Q: The target is a HalOD1 output domain-containing protein from Haloferacaceae.

Target sequence: MKRAQPDGISDSATASSGTTFDFDPGRETIVVDVVEAVSAIAGVEAQQFEPRLYEAIDPDALTRLIQSGGDGVSVSFELGEYQVTVRGRGEIEVADL

Starting antibody Fv, numbered sequentially along each chain: VH: QVQLQESGPGLVAPSQSLSITCTVSGFSLTSYGVNWVRQPPGKGLEWLGMIWSDGDTAYNSALKSRLSISKDNSKSQVFLKMNSLHTDDTARYYCARDNFGRFDYWGQGTTLTVSS VL: DIVLTQSPASLSASVGETVTITCRASGNVQMLLAWYQQKQGKSPQLLVYYGDRLADGVPSRFSGSGSGTQYSLKINSLQPDDFGSYYCQHSGRLPFTFGGGTKLEIK

Predicted complex (target, then binder):
Amino acid sequence: MKRAQPDGISDSATASSGTTFDFDPGRETIVVDVVEAVSAIAGVEAQQFEPRLYEAIDPDALTRLIQSGGDGVSVSFELGEYQVTVRGRGEIEVADL
Amino acid sequence: QVQLQESGPGLVAPSQSLSITCTVSGFSLTSYGVNWVRQPPGKGLEWLGMIWSDGDTAYNSALKSRLSISKDNSKSQVFLKMNSLHTDDTARYYCARDNFGRFDYWGQGTTLTVSS
Amino acid sequence: DIVLTQSPASLSASVGETVTITCRASGNVQMLLAWYQQKQGKSPQLLVYYGDRLADGVPSRFSGSGSGTQYSLKINSLQPDDFGSYYCQHSGRLPFTFGGGTKLEIK
Repeated sequence: MKRAQPDGISDSATASSGTTFDFDPGRETIVVDVVEAVSAIAGVEAQQFEPRLYEAIDPDALTRLIQSGGDGVSVSFELGEYQVTVRGRGEIEVADL
Repeated sequence: QVQLQESGPGLVAPSQSLSITCTVSGFSLTSYGVNWVRQPPGKGLEWLGMIWSDGDTAYNSALKSRLSISKDNSKSQVFLKMNSLHTDDTARYYCARDNFGRFDYWGQGTTLTVSS
Repeated sequence: DIVLTQSPASLSASVGETVTITCRASGNVQMLLAWYQQKQGKSPQLLVYYGDRLADGVPSRFSGSGSGTQYSLKINSLQPDDFGSYYCQHSGRLPFTFGGGTKLEIK
């Protein structure tokens, strides 16, 4: 079972088993960065993941929160078959649901 | 090798309905969505709507009440239906493959003329 | 609905010149903005997506830039084959919309 990868049992934020991607939270590219991170995990350019980000989370709200929050802010939501976590310190994590 | 091709009636009377078929090859409709776009003579491009790989649809706000998009995955076909045609619906109609909101392959388009 | 306003609506230029076409959105499209070229009598072709990414096979003399509500397409060293119409399109929310187009004519 993968519940132990990583084995962090803290308050949730450290129990992730997903793949992380860096991004620049000061740029207005957060939405593109999320789409690209999920696409990289979905893994098949010929079978493009069809993210409906605007159905999963308000893109404007996500951008404003990440840009205005400190390094400790974190937003999690489901997109397709994945859980996506965007962190104010410039990290996007994509994990299987 | 990715190809899309539209086929339709060419000429239709006002108040009738339009049905245009987009036949695709080189990709699966279970992996990619398809957009519909029209262009009146001498004018710009107008997005009509789309169907996603899972069969959900979205439509142009102004045309939503008259439009229906559907597909048959096994036949590699996407269908555009438009009811209550007006002469203003005269245009070239395109289908285009959706790739994360960008339209990377287009058909050649088919012309619809709405005239008495 | 987001309105995309292209400027200029038309322009004339000579082979070898550099031109810039702009696209202004009425709301933030989050870099989910594409540019298309349509040559006379042909279907549109994707040039740029995500604001500044070149589509496969597009010459590097084309470039996109911008963010938020303001975007540009730049064409360096115009070639005879570059004359035609250019459209921006967003996918930042539903419905998707196109700009009104820019017609680029040979001077």

A: Every structure and outcome here is computed, and none is measured.

Q: Gain, loss or no change from heavy-chain tyrosine 32 to leucine with phenylalanine 100 to tryptophan?

A: Essentially no predicted change. Leu32 gives up packing on target Gln47. In CDR-H3, Trp100 keeps target Val35 and Ser39 but trades Glu50 for Val38 and Phe49. The effects may cancel, and the starting sequence remains the working design.

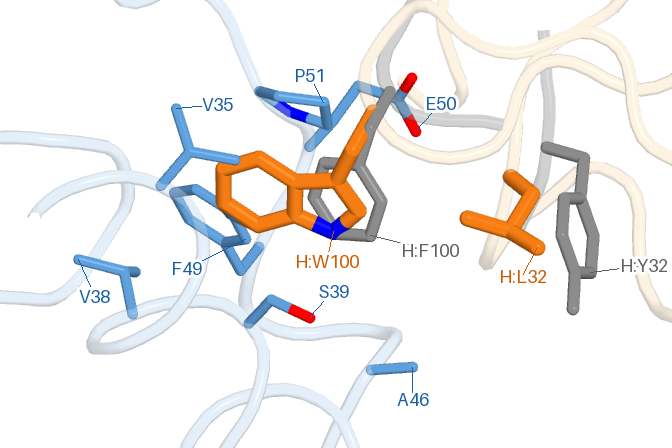
Heavy-chain tyrosine 32 to leucine and phenylalanine 100 to tryptophan near target Val35, Ser39 and Phe49, with old side chains gray, new ones orange and target residues blue. Here and below, any dashes link polar atoms that lie close in one sampled model; the description keeps to bonds found in a majority of the models.

Q: Does heavy-chain glycine 33 to serine with phenylalanine 100 to leucine at least match the working design?

A: It is predicted to surpass it, and both edits are kept. Ser33 grazes target Gln47, where glycine had no steady contact. Leu100 moves to target Ala46 and Gln47, hydrogen-bonding to the latter through its backbone. Light-chain Asp52 also gains a salt bridge with target Arg27.

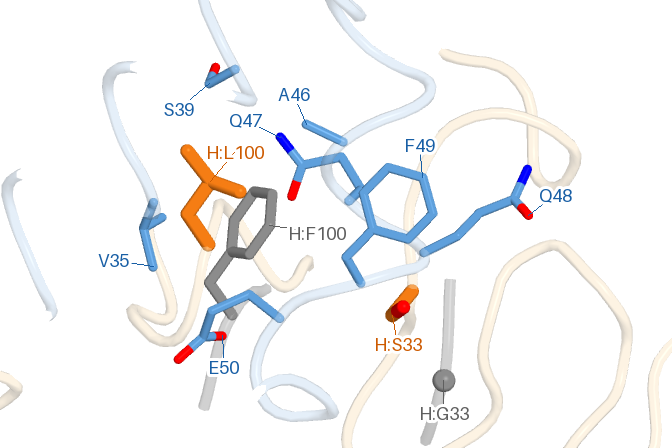
Heavy-chain glycine 33 to serine and phenylalanine 100 to leucine near target Ala46 and Gln47.

Q: How would light-chain arginine 53 to tyrosine with arginine 93 to valine change the interaction?

A: It would likely weaken greatly, and no reliable pose emerges. The arginines formed salt bridges with target Glu36 and Asp60, respectively. Neutral replacements cannot, which may be costly on this acidic surface.

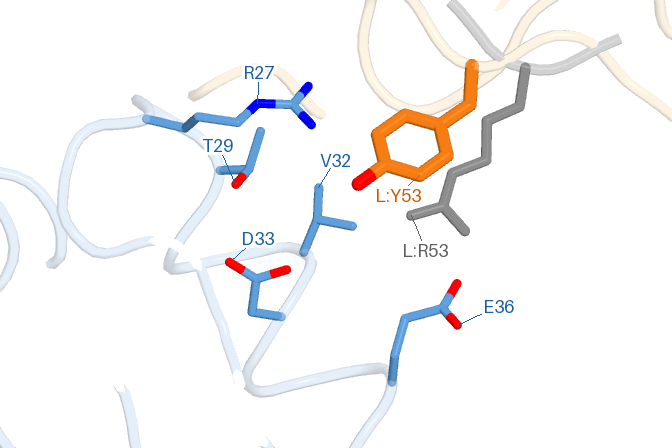
Light-chain arginine 53 to tyrosine near target Asp33 and Glu36.

Q: Heavy-chain leucine 100 back to phenylalanine, with light-chain glutamine 30 to histidine and methionine 31 to glycine, would impair recognition. True?

A: Not true; predicted recognition stays about steady, so the working design stands. Phe100 exchanges target Ala46 and Gln47 for Ser39, Phe49 and Pro51. His30 keeps glutamine's hydrogen bond to target Asp60 but not Thr63. Gly31 leaves target Thr29, and the bridge to target Arg27 disappears.

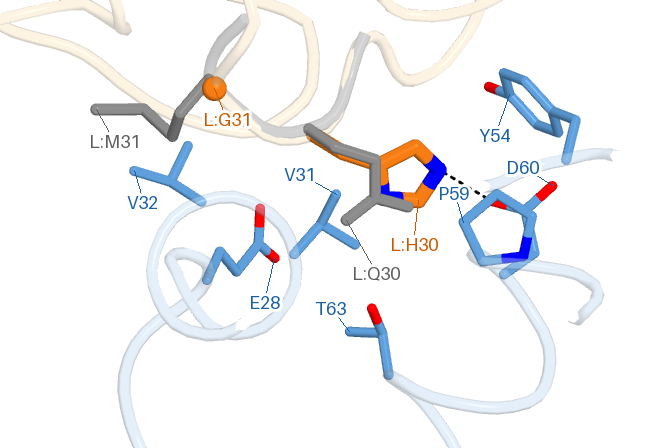
Light-chain glutamine 30 to histidine and methionine 31 to glycine near target Val31, Asp60 and Thr63.

Q: Tell me what light-chain methionine 31 to glycine with leucine 94 to proline does to affinity.

A: It raises predicted affinity, and both edits carry forward. Gly31 again leaves target Thr29, but Pro94 in CDR-L3 packs against target Tyr54, whereas leucine only brushed Pro51. Proline's ring may suit that aromatic surface. Heavy-chain Leu100 gains target Phe49, while light-chain Arg93 loses its bridge to target Asp60.

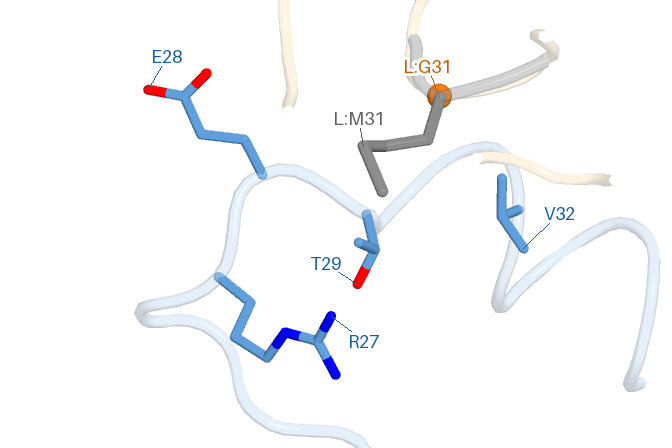
Light-chain methionine 31 to glycine near target Thr29 and Val32.

Q: Heavy-chain threonine 30 to leucine with serine 31 to histidine: gain, loss or wash?

A: A large predicted loss. Thr30's backbone hydrogen bond to target Gln48 goes, and His31, like serine, makes only glancing contact. The pose shifts, separating heavy-chain Ser53 from target Glu50 and heavy-chain Leu100 from target Phe49. The larger side chains may fit poorly here.

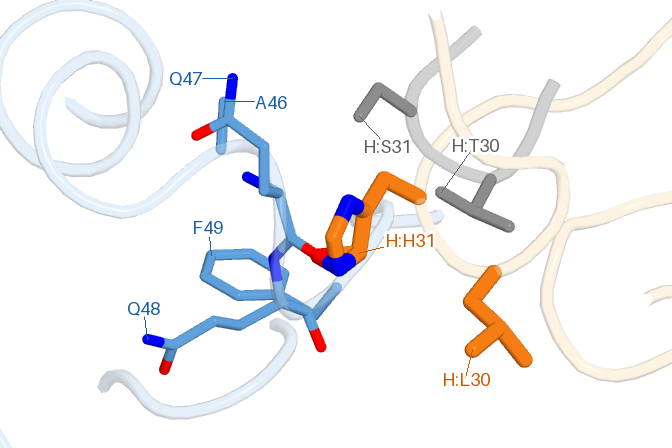
Heavy-chain threonine 30 to leucine and serine 31 to histidine near target Gln47 and Gln48.

Q: Any gain or loss from heavy-chain serine 33 to tryptophan with light-chain aspartate 52 to tyrosine?

A: A large loss is predicted. In the working design, Ser33 hydrogen-bonds to target Glu50 through backbone and side chain; tryptophan merely packs there. Tyr52 forfeits aspartate's bridge to target Arg27. Heavy-chain Asp54 also nears target Glu50, probably adding repulsion.

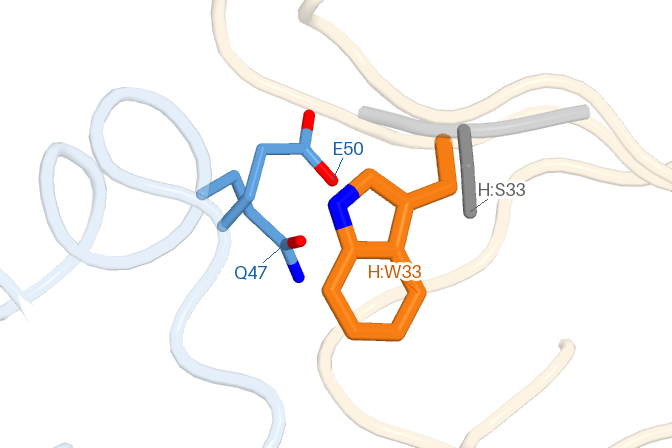
Heavy-chain serine 33 to tryptophan near target Gln47 and Glu50.

Q: Does heavy-chain leucine 100 to valine with light-chain arginine 93 to methionine hold up against the working design?

A: No, it is predicted to fall far short. Leucine packed on target Phe49 and Pro51, while valine, perhaps too short, only skims Val35 and Pro51. Met93 preserves packing on target Tyr54 but removes a positive charge. Heavy-chain Ser33 loses its side-chain bond to target Glu50.

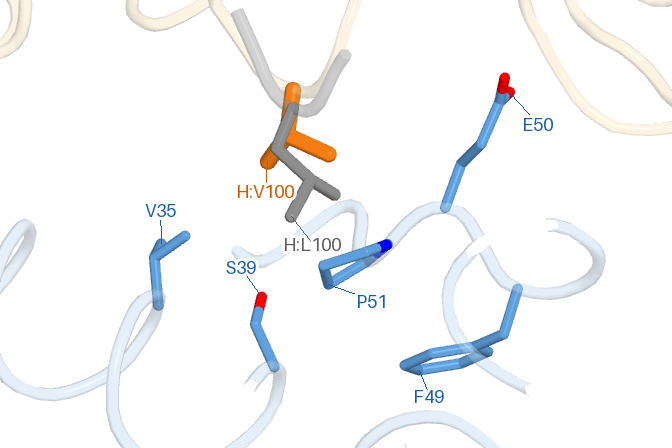
Heavy-chain leucine 100 to valine near target Val35, Phe49 and Pro51.

Q: How would heavy-chain serine 53 to arginine and aspartate 56 to tyrosine, with light-chain glycine 92 to alanine, affect binding?

A: Predicted binding weakens sharply. In CDR-H2, Arg53 abandons serine's hydrogen bonds to target Glu50 and lies against Phe49, despite its complementary charge. Tyr56 trades a salt bridge with target Arg52 for packing and a hydrogen bond to Glu55. Ala92, like glycine, hardly reaches target Tyr54. The lost polar pairings probably outweigh the additions.

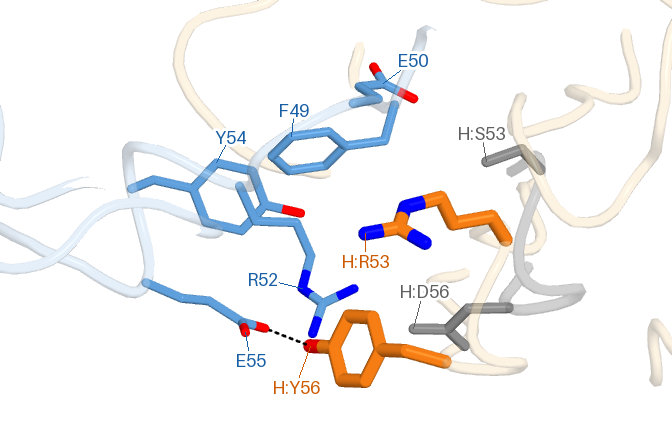
Heavy-chain serine 53 to arginine and aspartate 56 to tyrosine near target Glu50, Arg52 and Glu55.

Q: Would heavy-chain serine 31 to proline with light-chain asparagine 28 to glycine impair recognition?

A: Yes, predicted recognition suffers. Serine brushed target Gln48, and proline adds faint contact with Gln47 and Glu50. Gly28 loses asparagine's slight touch on target Asp60. These marginal contacts don't explain the decline.

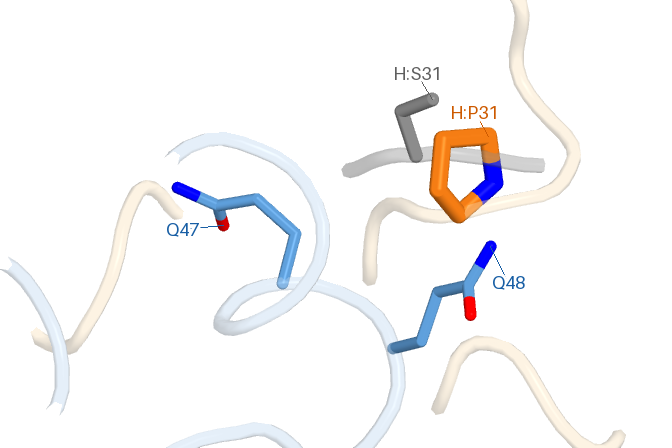
Heavy-chain serine 31 to proline near target Gln47 and Gln48.

Q: What does heavy-chain tyrosine 32 to arginine with aspartate 56 to methionine do to affinity?

A: It greatly lowers predicted affinity. Arg32 packs on target Gln47, whereas tyrosine skimmed Glu50. Neutral Met56 cannot keep the salt bridge to target Arg52, a plausible cause, though heavy-chain Leu100 also leaves target Phe49.

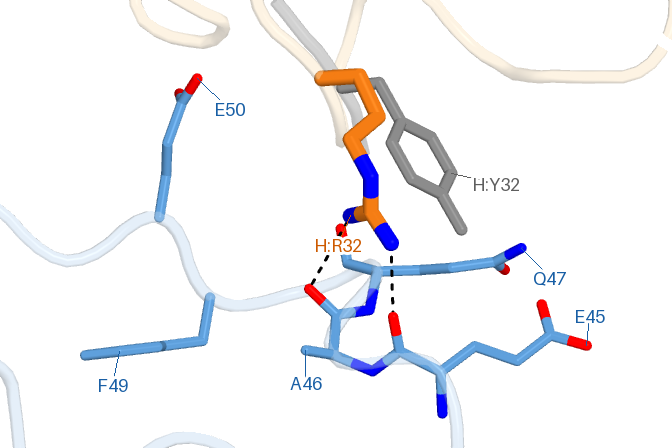
Heavy-chain tyrosine 32 to arginine near target Gln47 and Glu50.

Q: Light-chain glutamine 30 to glutamate, arginine 53 to histidine and arginine 93 to valine: gain, loss or wash?

A: A large predicted loss, with no trustworthy pose. Gln30 hydrogen-bonded to target Asp60 and Thr63, Arg53 paired with Glu36, and Arg93 packed on Tyr54. Adding an acid while removing two positive charges probably makes this face repel the target.

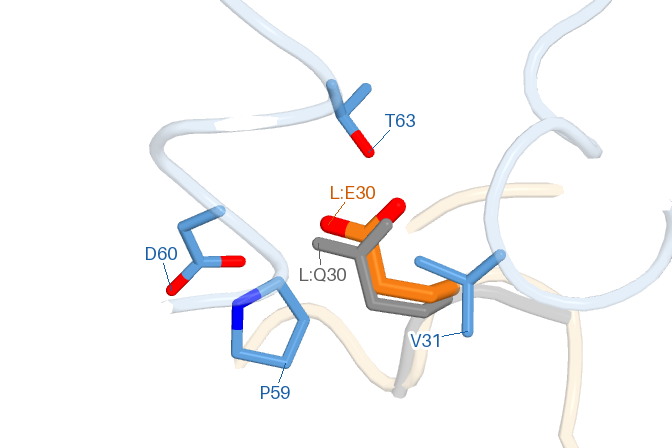
Light-chain glutamine 30 to glutamate, overlaid on the working design's pose, near target Asp60 and Thr63.

Q: Gain, loss or no change from heavy-chain serine 53 to alanine with light-chain glycine 31 to lysine?

A: A predicted loss. Ala53 rests on target Gln48 and drops both bonds to Glu50, suggesting serine's hydroxyl matters. Lys31 reaches target Thr29, which glycine did not, but heavy-chain Leu100 loses target Phe49.

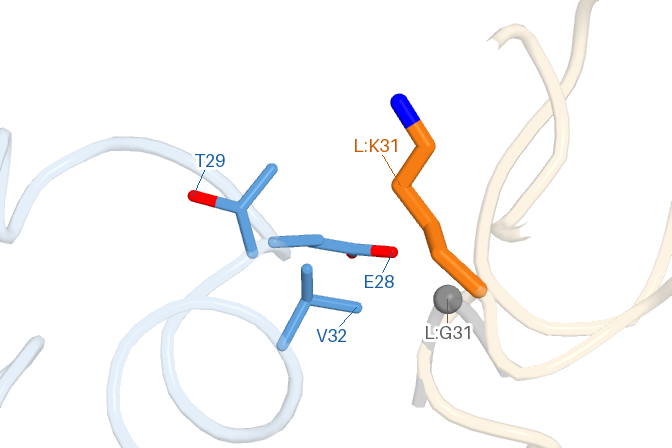
Light-chain glycine 31 to lysine near target Glu28, Thr29 and Val32.

Q: Can heavy-chain threonine 30 to serine, with light-chain glutamine 30 to valine and arginine 93 to tryptophan, match the working design?

A: No, the prediction is far worse. Ser30 loses the backbone bond to target Gln48. Val30 retains packing on target Val31 and Pro59 but cannot hydrogen-bond to Asp60 or Thr63. Trp93 keeps target Tyr54 and adds Pro59. New contacts elsewhere apparently cannot replace the lost bonds and charge.

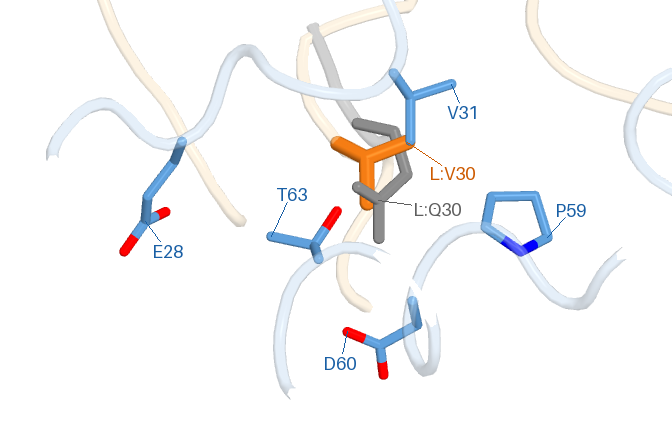
Light-chain glutamine 30 to valine near target Val31, Pro59, Asp60 and Thr63.

Q: How would heavy-chain leucine 100 to glutamine, with light-chain glutamine 30 to histidine and glycine 92 to asparagine, change the interaction?

A: It is predicted to strengthen, and all three edits are kept. Gln100 still packs on target Pro51, while its amide hydrogen-bonds to Ser39 and Phe49's backbone. His30 preserves glutamine's contacts and adds packing on target Asp60. Asn92 only grazes target Tyr54 and Pro59. The new bonds may outweigh heavy-chain Ser33 losing its side-chain bond to target Glu50 and heavy-chain Asp56 approaching target Glu55.

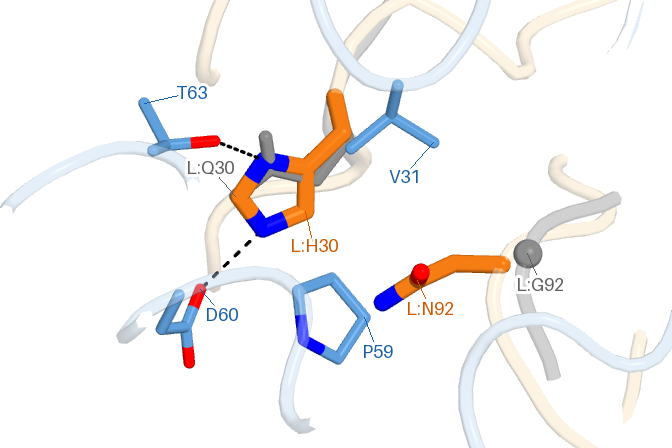
Light-chain glutamine 30 to histidine and glycine 92 to asparagine near target Pro59, Asp60 and Thr63.

Q: Which candidate is best overall?

A: That one, predicted to be far better than the start, with a confidently modelled interface. It carries heavy-chain Ser33 and Gln100, and light-chain His30, Gly31, Asn92 and Pro94.

Final sequence: VH: QVQLQESGPGLVAPSQSLSITCTVSGFSLTSYSVNWVRQPPGKGLEWLGMIWSDGDTAYNSALKSRLSISKDNSKSQVFLKMNSLHTDDTARYYCARDNQGRFDYWGQGTTLTVSS VL: DIVLTQSPASLSASVGETVTITCRASGNVHGLLAWYQQKQGKSPQLLVYYGDRLADGVPSRFSGSGSGTQYSLKINSLQPDDFGSYYCQHSNRPPFTFGGGTKLEIK

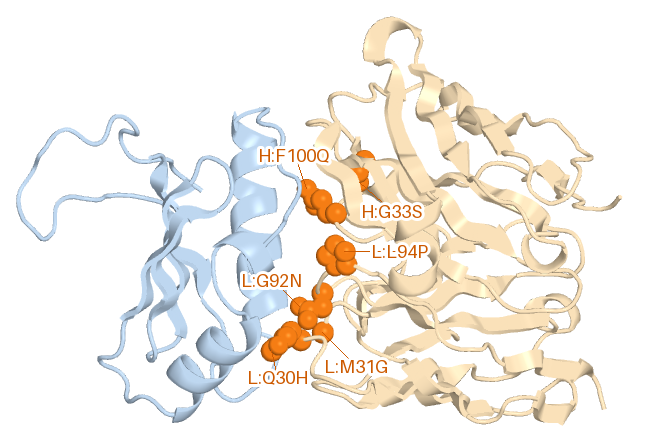
The final complex, with target pale blue, binder pale orange and side chains differing from the start as orange spheres.

Q: What does this target want from a binder?

A: Edits always came in groups, so individual roles are inferred. On the heavy chain, the predictions favor small serines at 33 and 53 for target Glu50, Thr30 beside Gln48, and Trp52 with aspartates 54 and 56 around Arg52. Position 100 suits a side chain that reaches target Pro51 and can hydrogen-bond nearby.

On the light chain, they favor an uncharged hydrogen-bond donor at 30 for target Asp60 and Thr63, Arg53 against Glu36, Leu32 and Tyr50 on the helical valines, and Arg93 with Pro94 on Tyr54.

They disfavor bulk at heavy-chain 30, 33 and 53, neutralizing heavy-chain Asp56, stripping light-chain positive charge, and trading polar pairings for packing alone.